Single edits to a minibinder for a DUF3806 domain-containing protein

The target was a DUF3806 domain-containing protein from Bacteroidota.

Target sequence: MSEQRLKLTRDDFEEWLFSLPDKQQEFKTLFFDKTGVKLDYSIEALDDIEAWLLNSFEKKEDLLKEDNKHLLDLIVSYVGGIFRENLNAKWDIDLENEKNAYYRLPIITNDQMSVPVSPHTLITASIGRKKGNFISTVLKNTIKNLNK

Starting minibinder sequence: QNHQNEEDEEEELKDAREIAEDFLENIDDNYGEKDNVPDEDMTVQQAMQFLKLFFGPPNVEILKEIEEYLKEEIKIFIEEIIKKKQ

The two are predicted to dock like this:
Amino acid sequence: MSEQRLKLTRDDFEEWLFSLPDKQQEFKTLFFDKTGVKLDYSIEALDDIEAWLLNSFEKKEDLLKEDNKHLLDLIVSYVGGIFRENLNAKWDIDLENEKNAYYRLPIITNDQMSVPVSPHTLITASIGRKKGNFISTVLKNTIKNLNK
Amino acid sequence: QNHQNEEDEEEELKDAREIAEDFLENIDDNYGEKDNVPDEDMTVQQAMQFLKLFFGPPNVEILKEIEEYLKEEIKIFIEEIIKKKQ
Repeated sequence: MSEQRLKLTRDDFEEWLFSLPDKQQEFKTLFFDKTGVKLDYSIEALDDIEAWLLNSFEKKEDLLKEDNKHLLDLIVSYVGGIFRENLNAKWDIDLENEKNAYYRLPIITNDQMSVPVSPHTLITASIGRKKGNFISTVLKNTIKNLNK
Repeated sequence: QNHQNEEDEEEELKDAREIAEDFLENIDDNYGEKDNVPDEDMTVQQAMQFLKLFFGPPNVEILKEIEEYLKEEIKIFIEEIIKKKQ
């Protein structure tokens, strides 16, 4: 998604999807190198990631800098993967409706979810909110809503 | 009476406004280079949906207050996007 405002095609999105397992492993390695924590693809890993985000970035604009595009893509890939597995969901993207707030942003969704989840939006909001459990709270709430 | 309840509601409303502003900033990143303009009603709906992911089913009066705030903020936000494209 590094060039999301230019010429994003369905083929570009499919290539991005194929890259996710490698990016998720790359993030796990990077995170261990930086923190000594071995991420285990769990809901609890979201709190470890958020703690690191809050310690590493004072504001979301610091993460959104050009030098951090690859890093953000890795974080999106890993966080979104956790959501996909826990919600039995899929990645999707809207490349047609330019009026959609999630236009050209990958989302996690399925037929039973009334509200899609954008990992990009959750990550940046978590830095702004500084709660420490913002991302995991969203996942837990979404699971609860699906199980009722 | 209980001042803690009023302070908790005030803090929750502040949190909701800030989360909605973060959502709008992500939209601005998507629309800054395009000739399109976001739809006001759809943007309000999606911002309210985003808030519900975090807060769950908040108090009905808080929902109304947040939605009225968002309608005005999103109107201003869209006006700013239109100016950028002129």

All structures and outcomes below express a prediction model's view of the interface, and none was measured in a laboratory.

1. The first mutant carried K34M, in a binder loop where Lys34 packed against target Tyr103. This variant was predicted to bind better and became the running best. Met34 kept the contact, and its uncharged, flexible side chain probably suited the aromatic ring better. Elsewhere, binder Asn26 exchanged a hydrogen bond to target Thr124 for bonds to His120 and Thr121, while binder Asn36 lost its bond to the target's Glu98 backbone.

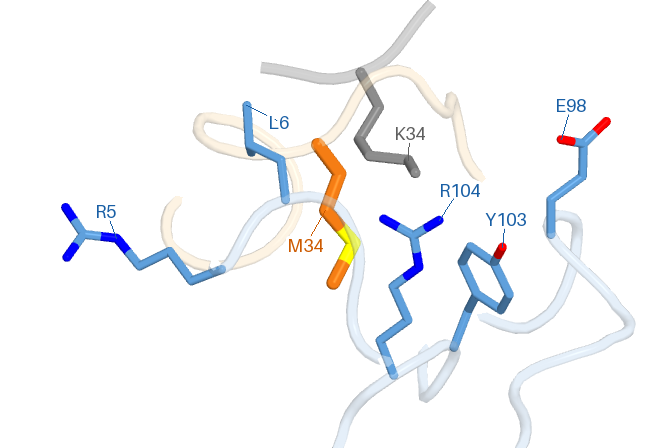
K34M near target Tyr103 and Glu98, with the old side chain gray, the new one orange and target residues blue. Only one of the repeated predictions is pictured each time, with dashes for its possible hydrogen bonds; some don't hold up in repeat predictions, and the text doesn't count them.

2. M42G altered the binder's second helix, where Met42 rested on target Asn100. Taken on its own, the edit appeared to disfavor predicted binding strongly and was dropped. The mutant could not be placed reliably on the target. Glycine offers no side chain for packing and tends to destabilize helices, either of which might have mattered.

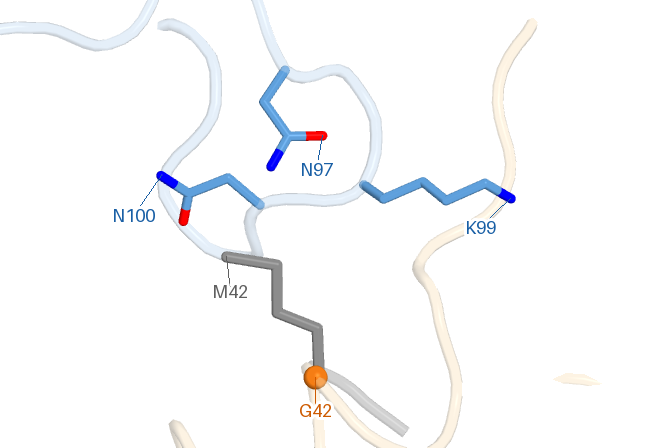
M42G beside target Asn97, Lys99 and Asn100.

3. Y31F removed the hydroxyl from Tyr31, a residue of the binder's first helix that hydrogen-bonded to the target backbone at Glu98 and Asn100. Its computed effect on binding was favorable, and the edit joined K34M in the running best. Phe31 packed against target Asn100 and Ala101, and binder Asn36 regained its bond to Glu98, although binder Phe50 lost contact with target Phe134. The ring's packing apparently counted for more than the hydroxyl's bonds.

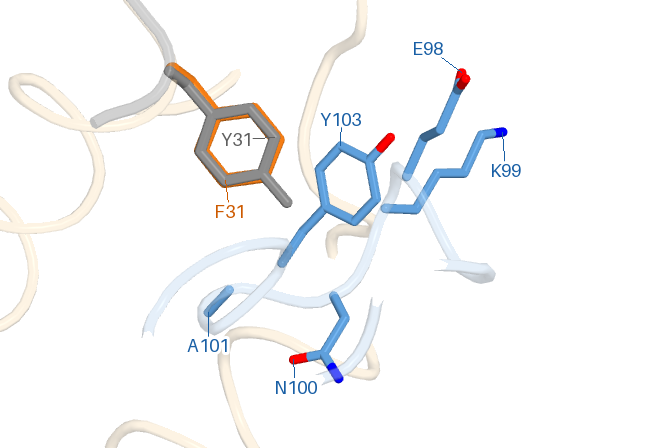
Y31F beside target Glu98, Asn100 and Ala101.

4. N30R replaced binder Asn30, which hydrogen-bonded to the backbone of target Tyr103 and lay against Leu105. Relative to the running best, the edit was predicted to be highly beneficial for binding, and it was carried forward. Arg30 bonded instead to the target's Ala101 backbone and packed on both Leu105 and His120. Arginine's length plausibly let it span the two target segments while still donating a hydrogen bond. Binder Asp22 and Phe23 also gained packing on target Arg129 and Thr121, respectively, while Phe31 lost its contact with Asn100.

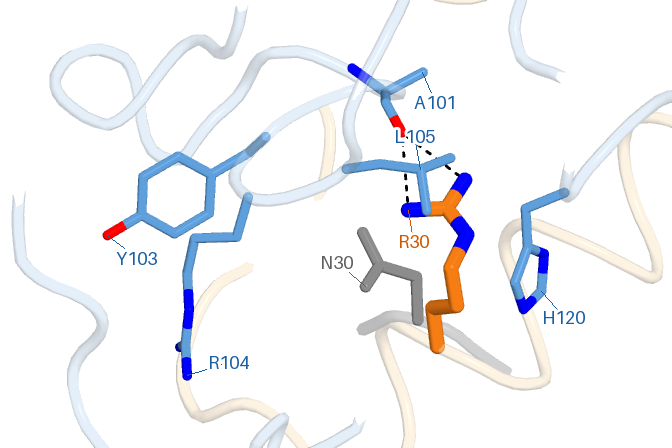
N30R among target Ala101, Tyr103, Leu105 and His120.

5. Q46L changed Gln46 in the binder's second helix, which hydrogen-bonded to target Asn100 and the Ala101 backbone and also packed on Ala101. The prediction classed the edit as strongly affinity-reducing, and it was discarded. Leu46 packed against target Ala101 and Tyr102 but could form neither bond, and binder Asp22 lost its salt bridge to target Arg129. Greater hydrophobicity seemed a poor substitute for an amide that satisfied the loop's polar groups.

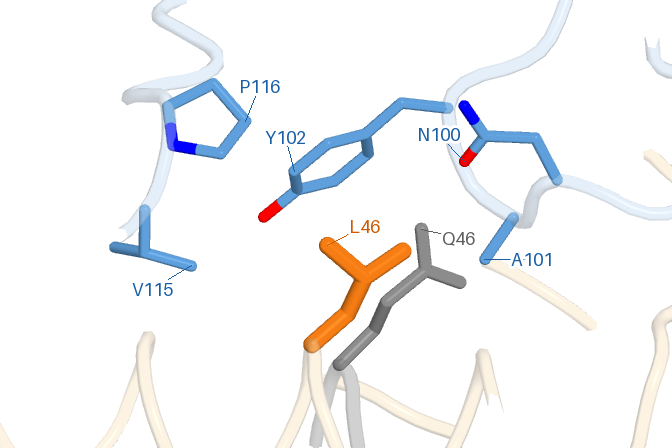
Q46L beside target Asn100, Ala101 and Tyr102.

6. P58E fell in a binder loop, at a proline without any consistent target contact. Modelled binding remained comparable, and the running best was unchanged. Glu58 only grazed target Lys144, and binder Asn26 lost its hydrogen bond to target Thr121. The opposite charges were probably too loosely associated to help.

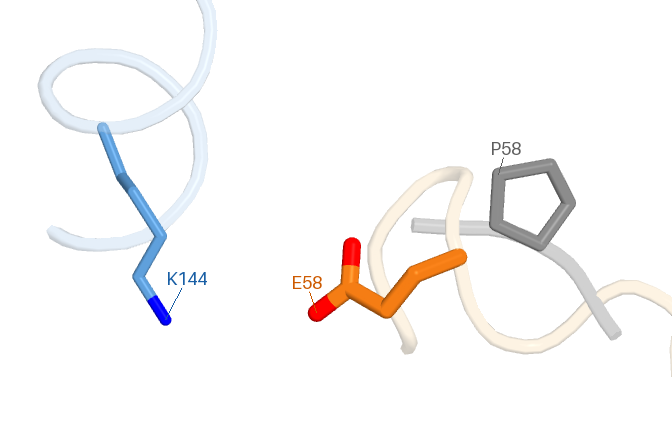
P58E near target Lys144.

7. F23W enlarged Phe23, which packed from the binder's first helix against target Tyr102 and Thr121. The variant was predicted to bind far worse and was set aside. No dependable bound arrangement emerged, so the cause could only be inferred: the space that held a phenyl ring may have been too small for an indole.

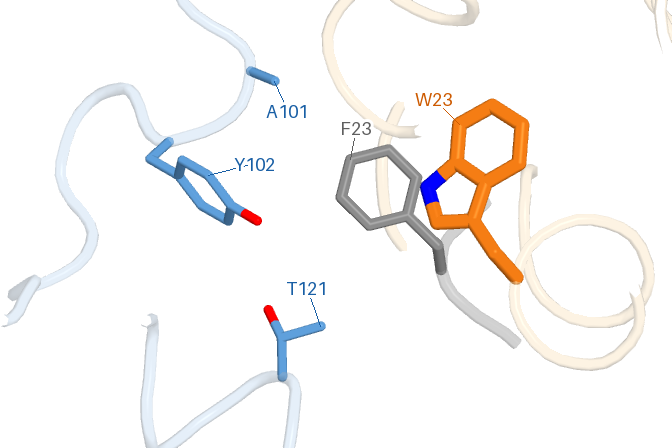
F23W beside target Ala101, Tyr102 and Thr121.

8. K85L lay in the binder's third helix, where Lys85 made no lasting contact with the target. By itself, the edit appeared to weaken computed binding greatly, and it was not kept. The mutant's position on the target became uncertain, a result that the contacts did not explain.

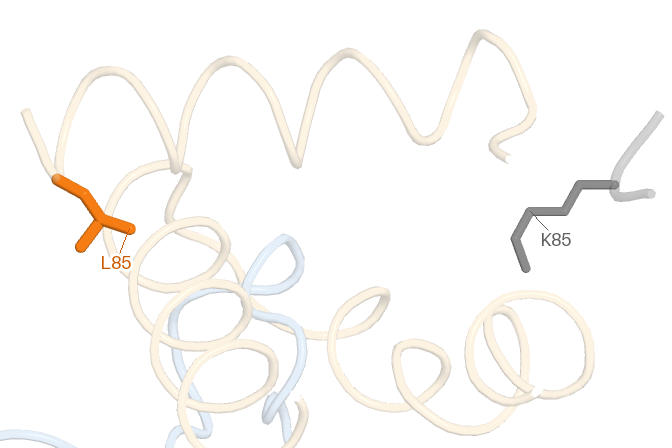
K85L overlaid on the earlier design's pose, with no target residue near enough to draw.

9. F31V returned to position 31, where the binder's phenylalanine now packed on target Ala101. The predicted effect on binding was markedly unfavorable, so Phe31 stayed. Val31 held no consistent target contact, and the binder also lost Phe23's packing on Thr121 and Asn36's bond to Glu98. Valine was probably too short to reach the loop that both aromatic residues had touched.

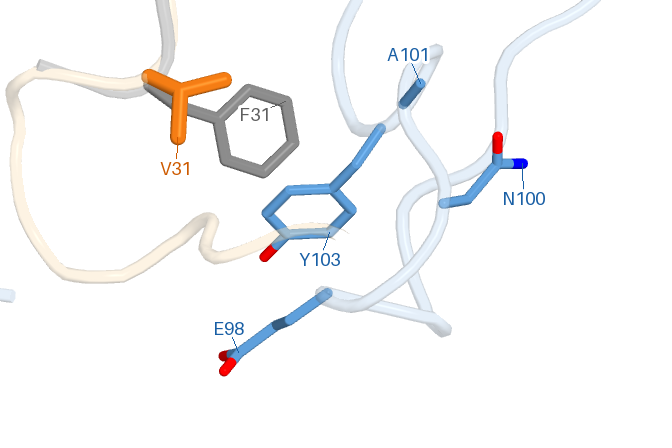
F31V near target Glu98, Asn100 and Ala101.

10. M42Y put an aromatic ring in place of binder Met42, which packed on target Asn100. Against the running best, the edit was expected to be very detrimental to binding, and it was rejected. Tyr42 touched target Lys99 as well as Asn100, but binder Asp22, Asn26 and Asn36 lost interactions with target Arg129, Thr121 and Tyr103, respectively. Together with M42G, this suggested a need for a flexible side chain of moderate size, with a rigid ring perhaps shifting the binder.

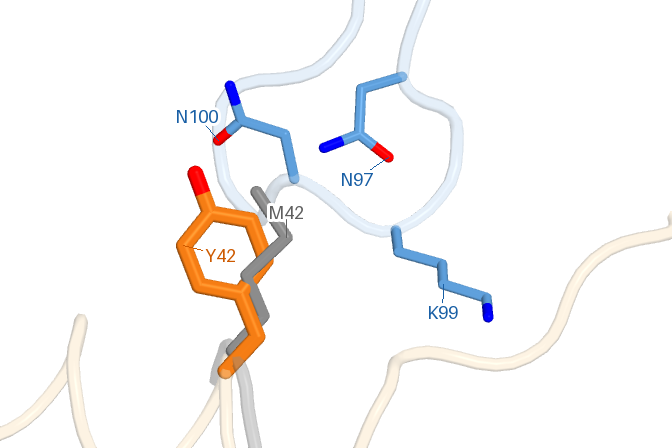
M42Y beside target Asn97, Lys99 and Asn100.

11. I19L exchanged one isomer for another in the binder's first helix, where Ile19 packed against target Arg129 and Phe134. The edit was modelled as sharply affinity-reducing and was dropped. No credible complex was obtained. Because size and hydrophobicity hardly changed, the fit may have depended on isoleucine's branching close to the backbone.

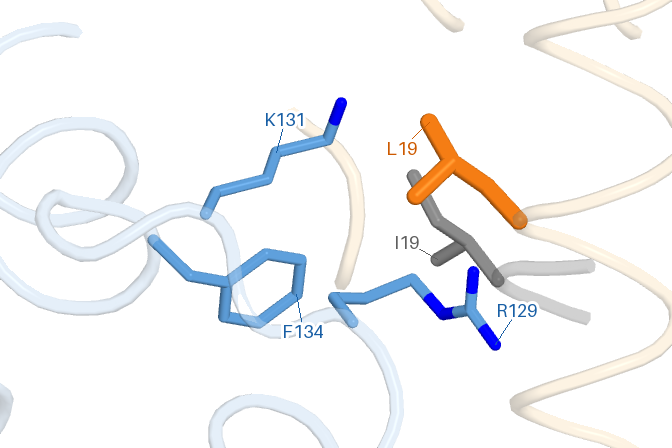
I19L overlaid on the earlier design's pose, near target Arg129, Lys131 and Phe134.

12. P38Y replaced Pro38, a binder loop residue that only brushed target Lys99. Predicted binding deteriorated severely, and the proline was retained. The mutant had no well-defined placement on the target. So slight a contact could hardly account for this, but proline's rigidity may have shaped the loop, which also carried the contacting residues Asn36 and Asp39.

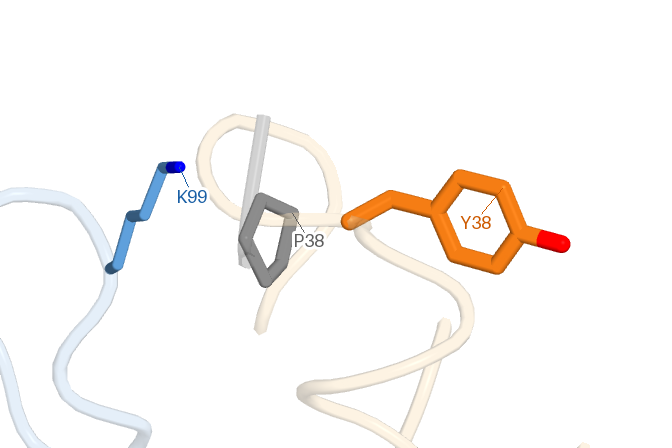
P38Y near target Lys99.

13. P38E introduced a negative charge at the same binder proline, at the fringe of target Lys99. This variant was computed to bind much worse and was discarded. Its placement was again unreliable, despite the possibility of a salt bridge. Similar outcomes from two such different side chains pointed to the loss of proline as the likely cause.

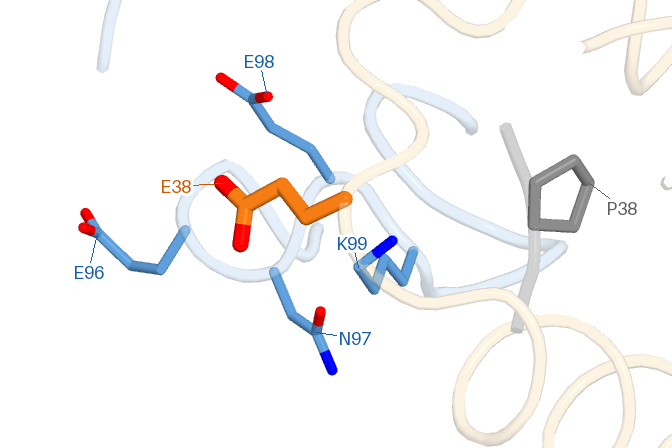
P38E overlaid on the earlier design's pose, near target Glu96, Glu98 and Lys99.

14. F50H changed Phe50 in the binder's second helix, which packed against target Thr121, Leu122, Ala125 and Phe134. Taken alone, the edit appeared to disfavor binding heavily in the prediction, and it was not adopted. His50 made only glancing contact with Thr121 and Leu122, and binder Asn26 lost its bond to Thr121. The smaller, more polar ring presumably filled this largely hydrophobic patch poorly.

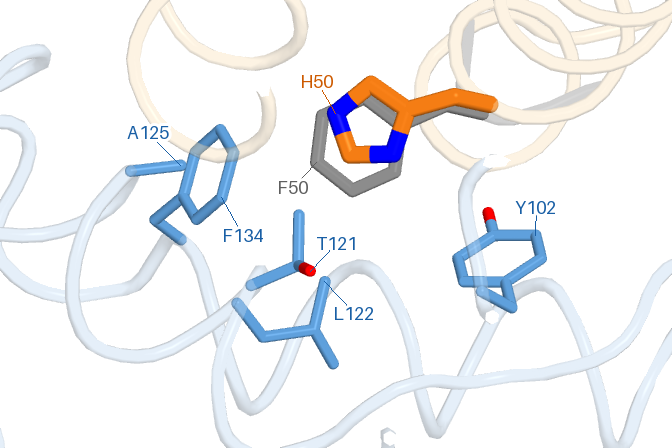
F50H among target Thr121, Leu122, Ala125 and Phe134.

15. E33R reversed the charge of binder Glu33, whose backbone hydrogen-bonded to target Arg5. The modelled effect on binding was strongly unfavorable, and the running best stood. Arg33 kept no stable target contact, and binder Asp22 lost its salt bridge to target Arg129. Although the original bond came from the backbone, repulsion between Arg33 and Arg5 may have disrupted it.

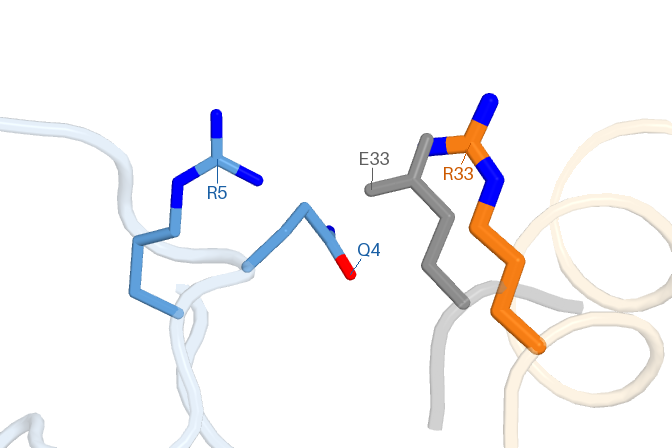
E33R near target Gln4 and Arg5.

16. M34Y replaced the binder methionine that packed on target Tyr103. Compared with the running best, the edit was predicted to harm binding greatly, and it was dropped. The complex could not be modelled with confidence. Lysine and methionine had both fitted here, suggesting that the site accommodated a slender, flexible chain more readily than a bulky ring.

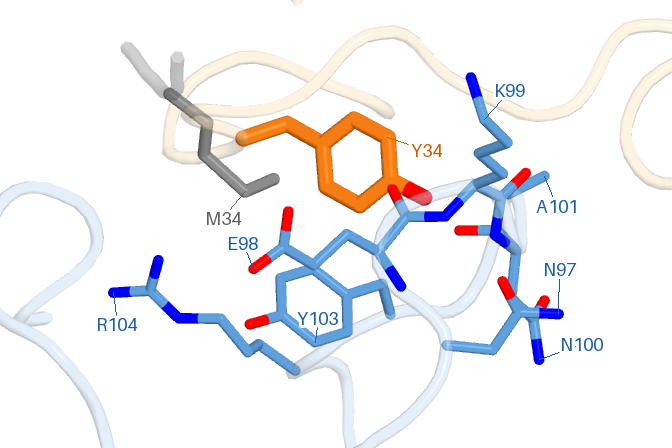
M34Y overlaid on the earlier design's pose, near target Glu98, Tyr103 and Arg104.

The best design overall was the fourth mutant, which combined K34M, Y31F and N30R. It was predicted to bind far better than the starting design, with a confidently modelled interface.

Final minibinder sequence: QNHQNEEDEEEELKDAREIAEDFLENIDDRFGEMDNVPDEDMTVQQAMQFLKLFFGPPNVEILKEIEEYLKEEIKIFIEEIIKKKQ

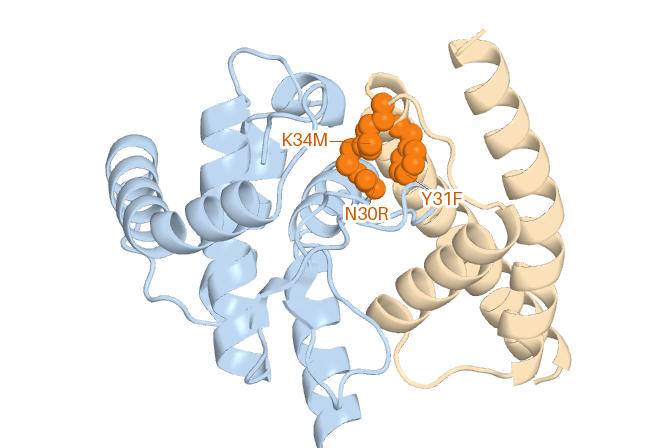
The whole final complex, with the target pale blue, the binder pale orange and side chains that differ from the start as orange spheres.

Along the target loop from Glu98 to Leu105, the predictions favored a binder with a long hydrogen-bond donor at position 30 (arginine), a phenyl ring at 31, flexible methionines at 34 and 42, and a bonding amide at 46. Against the target helices, they favored closely fitted hydrophobic residues: Ile19, Phe23 and Phe50. Binder Leu53 and Phe54 extended that packing to target Val138, while Glu18 and Asp22 paired with target Arg129 and Asn26 bonded around Thr121, although none of these five was varied. The predictions argued against bulkier rings at 23, 34 and 42, smaller side chains at 31, 42 and 50, leucine at 19 or 46, and a positive charge at 33. They also favored keeping Pro38 and, for reasons the contacts left unexplained, Lys85.